# Side-chain replacements in a minibinder for a NUDIX hydrolase

The target is a NUDIX hydrolase from Verrucomicrobiota.

Target sequence: MSLPHKLATLLYCFDPKDRLLLLKRNLPPNVGRWVPPGGKVEVNTGESPYACACREANEETGLEILPKDLHLTGLISENGYEGNTHWYIFLFEIKPRLLKLPKPCDEGEFKFFTAKEIDKLDIPRTDREQIWPLFQKHRGGFFSGHFHCLVGDKFDWALEESVRIEE

Starting binder sequence: MRRRRRRGFFAEDYVYDPDLTEEEYREIIDYYYNEDRELYDWVLEQGGYDPDNPDDLEDIAAGLEFYAEYYESQ

A model of the two together, with the target as the first chain:
Amino acid sequence: MSLPHKLATLLYCFDPKDRLLLLKRNLPPNVGRWVPPGGKVEVNTGESPYACACREANEETGLEILPKDLHLTGLISENGYEGNTHWYIFLFEIKPRLLKLPKPCDEGEFKFFTAKEIDKLDIPRTDREQIWPLFQKHRGGFFSGHFHCLVGDKFDWALEESVRIEE
Amino acid sequence: MRRRRRRGFFAEDYVYDPDLTEEEYREIIDYYYNEDRELYDWVLEQGGYDPDNPDDLEDIAAGLEFYAEYYESQ
């Protein structure tokens, strides 16, 4: 029996002090850990990943976020996540800076963190080891990679594309 | 809204400078109050900032400088 494929977005949002917006989760997965906001693409409507990111960002910021306000920084695939699902995850940077924290929601509460604060923060292992470092190296550019999920929440990572802008 | 070009910054190249003093933040804020009141008002409204609260000055200045460049570069 083949596993289903699902699509999601991750949103990297910053304030003018270049601090990253994270959400401390109330719900699985990663309860009690800090993660970027995001959501599932609405497959029933056929919405694009850009449309999904705009919808999610508008909900979080209250600003009118348009596709031109997004940068697609990463494409991450996962096969067999938790033994249940194959994922395609679209990682966007939201170019406009947030001037205030989003209000708490059922999913959790928000806070801004500096990169140094993130070094000590309780974030998922995949974010710690792969996604956050890759995002930092590829801002303005693009990366693509794949998590091959193994038994016991282990995984193998493969970087498949790396396009960085000149410094 | 009319935007004034910042001193050599584009939005994508904006880098926050944590070494500014409170007086330097006030100078930045006063500049936009006098030269781009529409942007000044918008930033304060969006952030819910109080310009008389010293704890808000850094956030106000950073927001003004970022959005001055961001709207210029669109």

All structures and changes in binding described here are computer predictions, not laboratory measurements.

## Q to M at position 46

Q46, in the binder's second helix, rests against target L99. What happens when methionine takes its place?

Result: Predicted binding is about the same, so the starting sequence remains the working design. M46 only grazes target L63, L99 and K100, probably too lightly for its hydrophobicity to count.

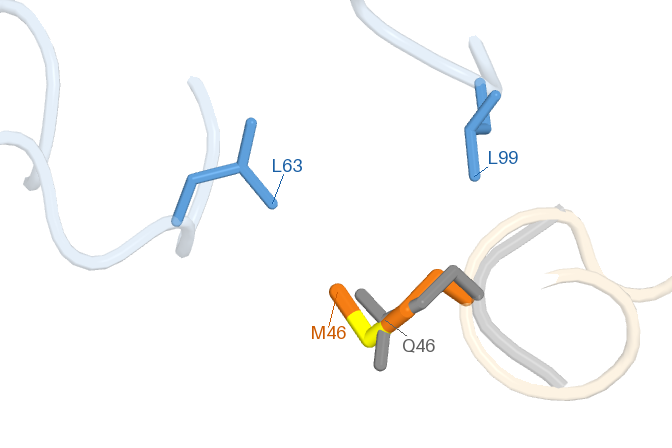
Q to M at position 46, with the old side chain in gray, the new one in orange and target L63 and L99 in blue. Each close-up shows one of several predicted models, with close polar atoms joined by dashes; the description keeps to bonds found in a majority of the models.

## F to Y at position 10

The binder's loop residue F10 has no steady contact with the target. Does adding a hydroxyl matter?

Result: No real change in binding is expected, and F10 stays. Y10 lies against target H71 and G140, but these contacts bring no evident benefit.

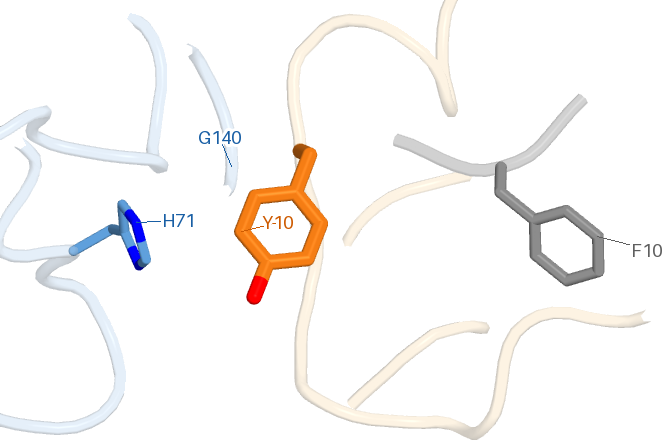
F to Y at position 10 near target H71 and G140, with the old binder laid onto the new pose.

## D to T at position 59 and F to M at position 66

In the binder's third helix, D59 forms a salt bridge with target K17, and F66 lies against target P96 and R97. How do threonine and methionine fare here?

Result: The variant is expected to be a much weaker binder and is dropped. It has no reliable placement on the target. Losing the charge pair, the ring or both could be responsible.

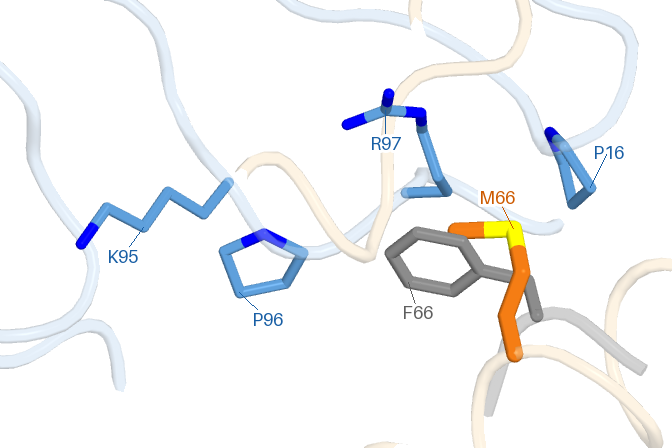
F to M at position 66, overlaid on the earlier pose, with target P16, K95, P96 and R97.

## A to L at position 62

A62, in the binder's third helix, touches target P16. What does a larger aliphatic side chain do?

Result: This variant is expected to be a stronger binder and becomes the working design. L62 packs against target K17, and its extra reach plausibly lets it cover the hydrocarbon part of that lysine.

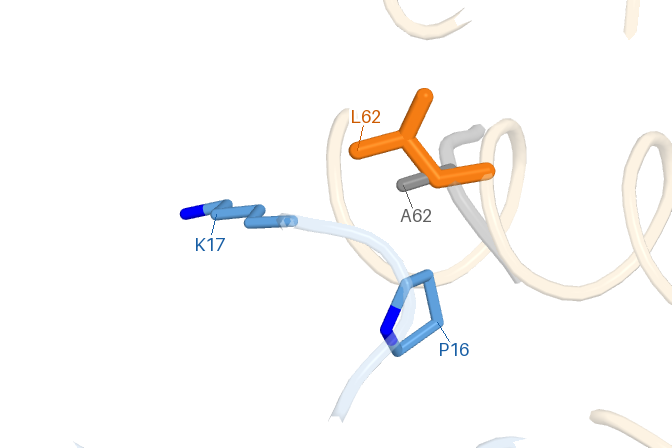
A to L at position 62, beside target P16 and K17.

## Y to F at position 16 and V to P at position 43

Binder Y16, in a loop, contacts target K17, while binder V43, in the second helix, contacts target L99. What follows from replacing both?

Result: Much weaker binding is predicted, and neither replacement is kept. No dependable pose emerges. Proline lacks the backbone NH that a helix uses for hydrogen bonding, making it the likelier cause, though the two effects are not separated.

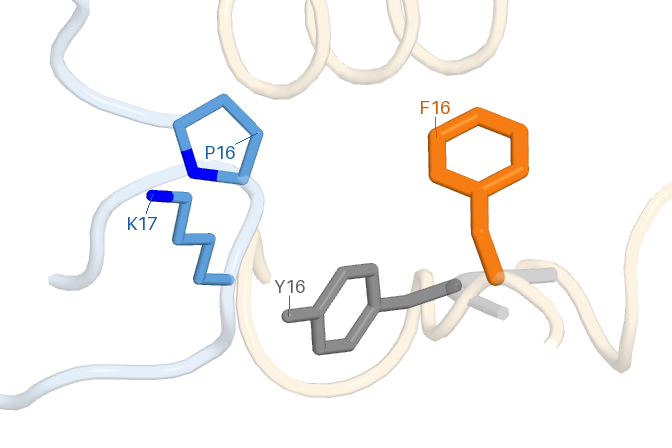
Y to F at position 16, overlaid on the earlier pose, with target P16 and K17.

## L to R at position 62

Binder L62 sits against target K17. How does a long, positively charged side chain compare?

Result: The variant is expected to be a far weaker binder, so L62 stays. R62 touches target P16 and K17, but the binder shifts. Its Y16 leaves K17, its V43 leaves target L99, and its E58 loses a salt bridge to K17. Repulsion between arginine and lysine is a likely reason.

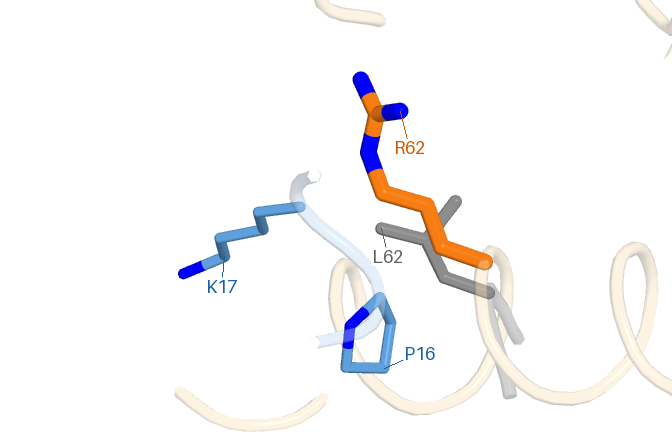
L to R at position 62, beside target P16 and K17.

## Y to L at position 67

Y67, in the binder's third helix, contacts target P96, R97 and L99 and hydrogen-bonds to the backbone of R97. What is the effect of leucine here?

Result: A much weaker binder is expected, and Y67 is retained. The variant cannot be placed with confidence. Leucine offers neither a broad ring nor a hydroxyl, and either loss may matter.

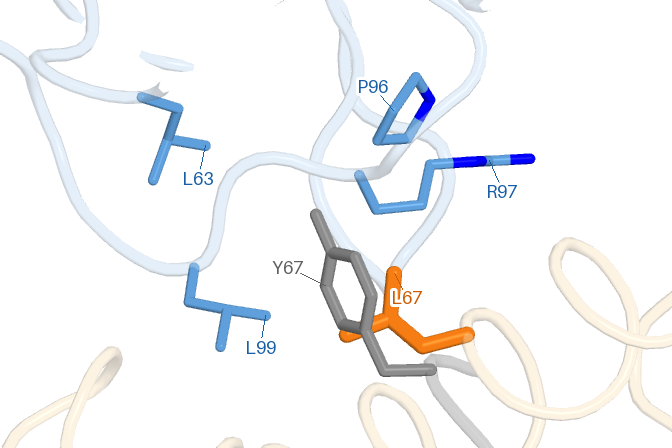
Y to L at position 67, among target L63, P96, R97 and L99.

## F to L at position 66

Binder F66 covers target P96 and R97. What if this position stays hydrophobic but is no longer aromatic?

Result: Predicted binding falls sharply, and the variant is set aside. L66 contacts target P16 instead. Binder F9 picks up target K95, while binder V43 loses target L99. The P96 and R97 surface seems to need a flat ring.

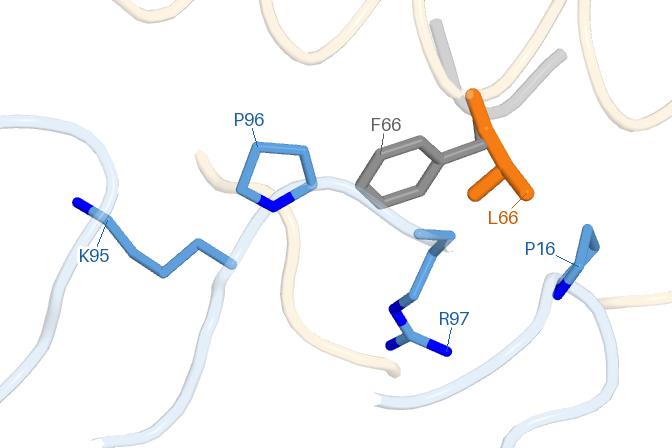
F to L at position 66, with target P16, K95, P96 and R97.

## Y to F at position 49

The binder's loop residue Y49 leans on target L99 and hydrogen-bonds to its backbone. What does removing the hydroxyl do?

Result: The variant is expected to be a stronger binder, so F49 joins L62 in the working design. The ring still meets L99, without the hydrogen bond. The contacts alone do not explain the gain, though the bond may not have repaid the cost of taking a hydroxyl out of water.

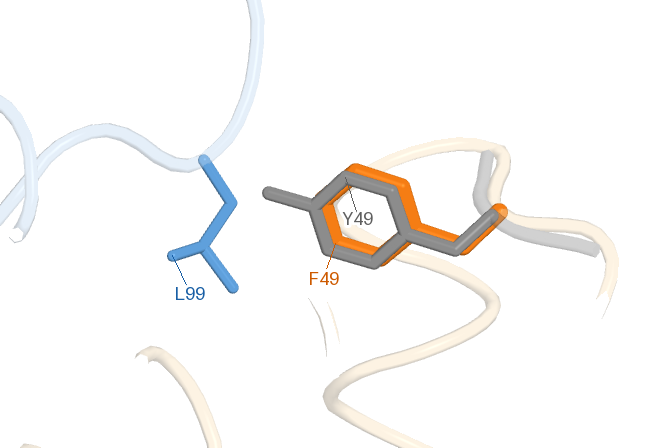
Y to F at position 49, beside target L99.

## Y to N at position 70

Y70, in the binder's third helix, hydrogen-bonds to target D69 and rests on target K95 and P96. How does a smaller polar residue fare?

Result: This is expected to be a far weaker binder, and Y70 stays. In a shifted pose, N70 touches target E64 and bonds to its backbone. Binder Y16 loses target K17, and binder Y67 loses P96. Asparagine is probably too short to reach tyrosine's partners.

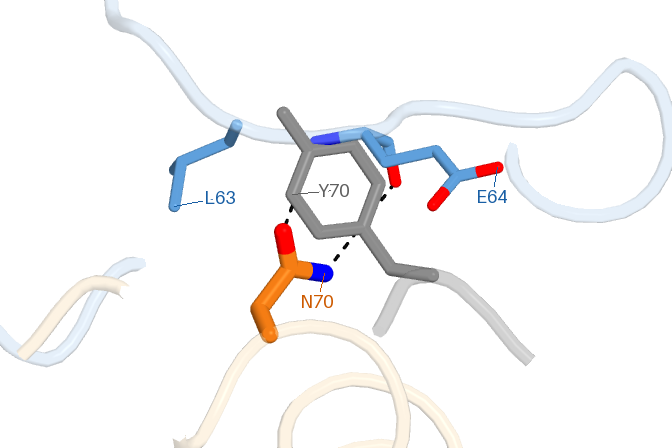
Y to N at position 70 near target L63 and E64, with the old binder laid onto the new pose.

## F to E at position 66

Binder F66 lies against target P96 and the positively charged R97. What happens with a negative charge in its place?

Result: Binding is predicted to be much weaker, and the working design is unchanged. E66 forms a salt bridge with R97 and touches target P16, but no longer covers P96. Binder Y14 also loses its hydrogen bond and packing with P16. An ion pair apparently cannot make up for the ring.

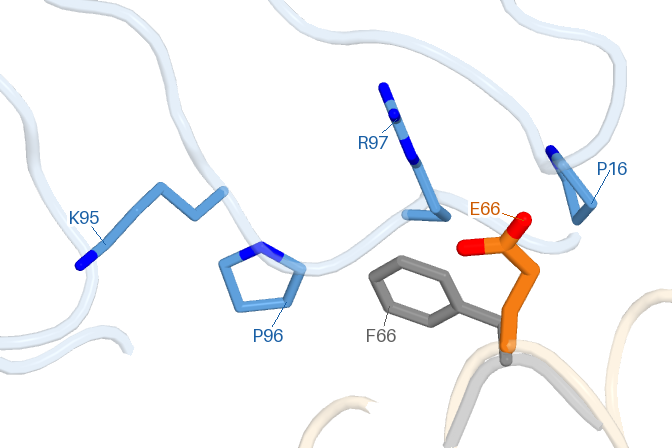
F to E at position 66, with target P16, K95, P96 and R97.

## L to F at position 62

Binder L62 contacts target K17. How does a bulkier, aromatic side chain compare?

Result: The variant is expected to be a weaker binder, so leucine is kept. F62 touches target P16 and K17, but binder Y14 and Y16 lose their respective contacts with those residues. The ring may crowd out the binder's own loop.

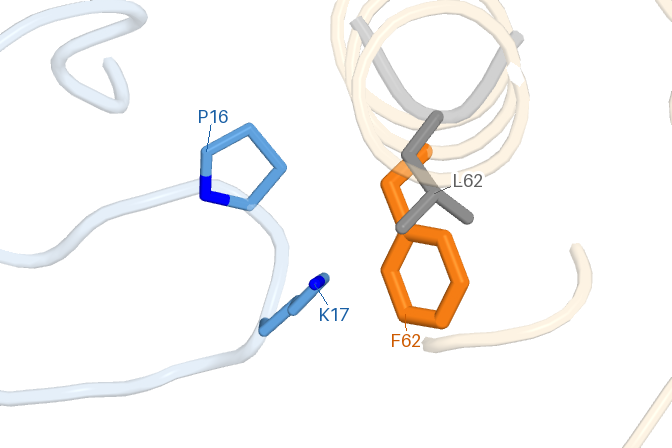
L to F at position 62, beside target P16 and K17.

## G to R at position 63 and F to W at position 66

In the binder's third helix, G63 just brushes target P16 and L99, and F66 sits on target P96 and R97. What comes of enlarging both?

Result: A far weaker binder is expected, and both replacements are discarded. No convincing bound arrangement is found. Crowding is plausible, but it cannot be assigned to either residue alone.

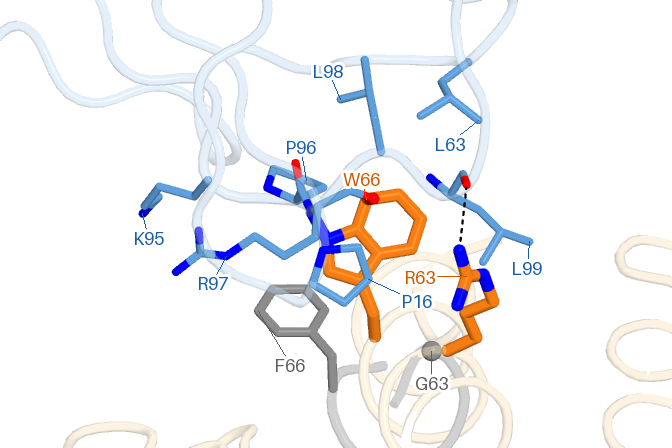
G to R at position 63 and F to W at position 66, with target P16, L63, K95, P96, R97, L98 and L99.

## F to I at position 10 and Y to H at position 16

In the working design's loop, F10 now contacts target K95 and R97, and Y16 contacts target K17. What do isoleucine and histidine change?

Result: The variant is expected to be a weaker binder and is not carried forward. H16 still meets K17, whereas I10 has no lasting contact. That points tentatively to position 10, although histidine may contribute.

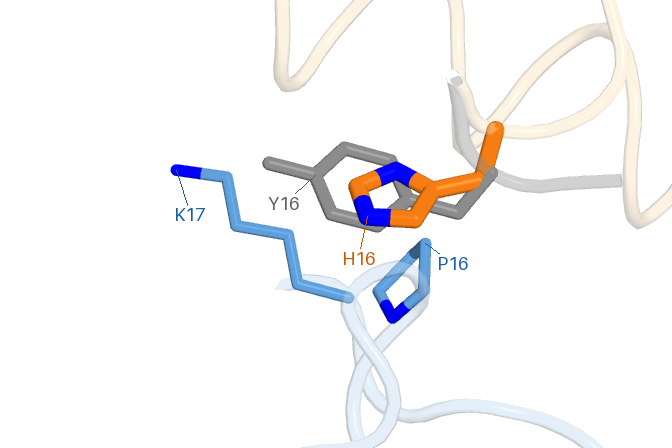
Y to H at position 16, beside target P16 and K17.

## Y to F at position 14 and Y to V at position 70

The binder's loop residue Y14 packs against target P16 and hydrogen-bonds to its backbone. Binder Y70 engages target D69, K95 and P96. What happens when both tyrosines are replaced?

Result: Modelled binding is much weaker, so both tyrosines stay. The binder shifts, F14 only skims P16, and V70 makes no steady contact, though binder F10 gains target H71 and G140. Lost packing and hydrogen bonding at either replaced position could explain the drop.

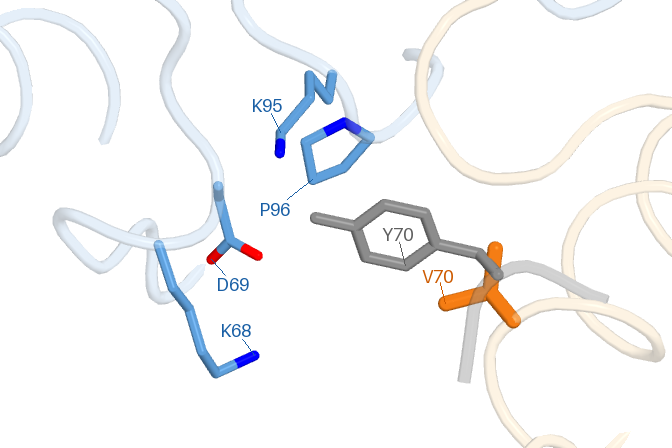
Y to V at position 70, with target K68, D69, K95 and P96.

## Y to T at position 70

Binder Y70 bonds to target D69 and lies on target K95 and P96. How does threonine, which also has a hydroxyl, fare as the only replacement?

Result: It is expected to give a much weaker binder and is not adopted. T70 finds no consistent partner, the pose moves, and binder Y67 loses P96. As with asparagine and valine, a short side chain seems unable to span the gap.

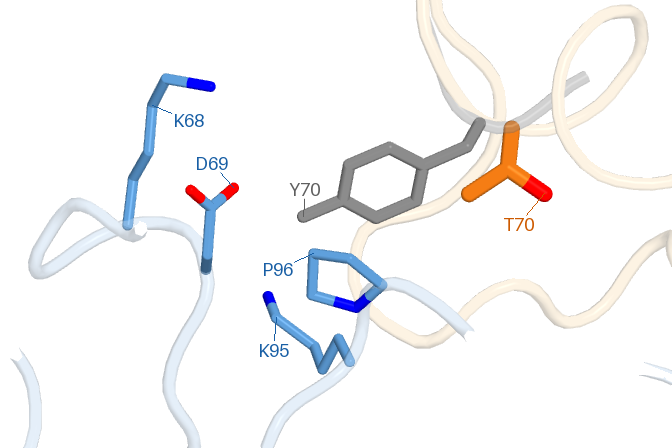
Y to T at position 70, with target K68, D69, K95 and P96.

## F to Y at position 66 and E to A at position 69

Binder F66 rests on target P96 and R97, while E69, in the same helix, has no steady target contact. What do tyrosine and alanine do together?

Result: The variant is expected to be a stronger binder and becomes the working design. Y66 keeps the ring's contacts and adds a hydrogen bond to the backbone of target K95, while A69 still has no regular partner. Binder F9 gains target E167, and binder F10 gains target H71 and E93. The new bond is a plausible cause, but alanine may also help by favoring the helix, and neither replacement is tested alone.

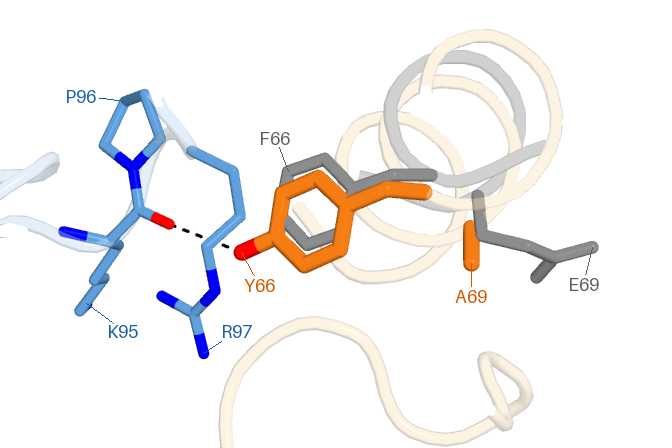
F to Y at position 66 and E to A at position 69, with target K95, P96 and R97.

## The final design

The best design combines Y to F at position 49, A to L at position 62, F to Y at position 66 and E to A at position 69. It is expected to be a much stronger binder than the starting design, and its interface is predicted with confidence.

Final sequence: MRRRRRRGFFAEDYVYDPDLTEEEYREIIDYYYNEDRELYDWVLEQGGFDPDNPDDLEDIALGLEYYAAYYESQ

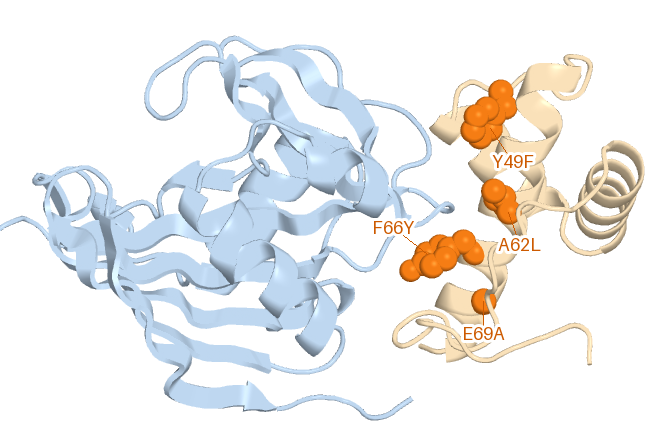
The final complex, with the target in pale blue, the binder in pale orange and the side chains that differ from the start as orange spheres.

## What this target wants from a binder

The predictions favor aromatic rings at binder positions 66, 67 and 70, laid over the target loop from K95 to L99. Tyrosine suits all three, pairing ring packing with hydrogen bonds to the target's K95 backbone, R97 backbone and D69, respectively. Nearby, hydrophobic binder residues V43 and F49 cover target L99, and binder W42 meets target L63.

Around target P16 and K17, the favored arrangement has a medium-sized aliphatic residue at binder position 62, a salt bridge from binder E58, and the binder's loop rings Y14 and Y16. Either phenylalanine or tyrosine appears acceptable at binder position 10.

On the binder, the predictions argue against non-aromatic residues at 66, 67 and 70, and against arginine or phenylalanine at 62. Proline at 43 and added bulk at 63 and 66 are also suspect, though they appear only in paired replacements. A new hydrogen bond or salt bridge looks most promising when it leaves the existing packing intact.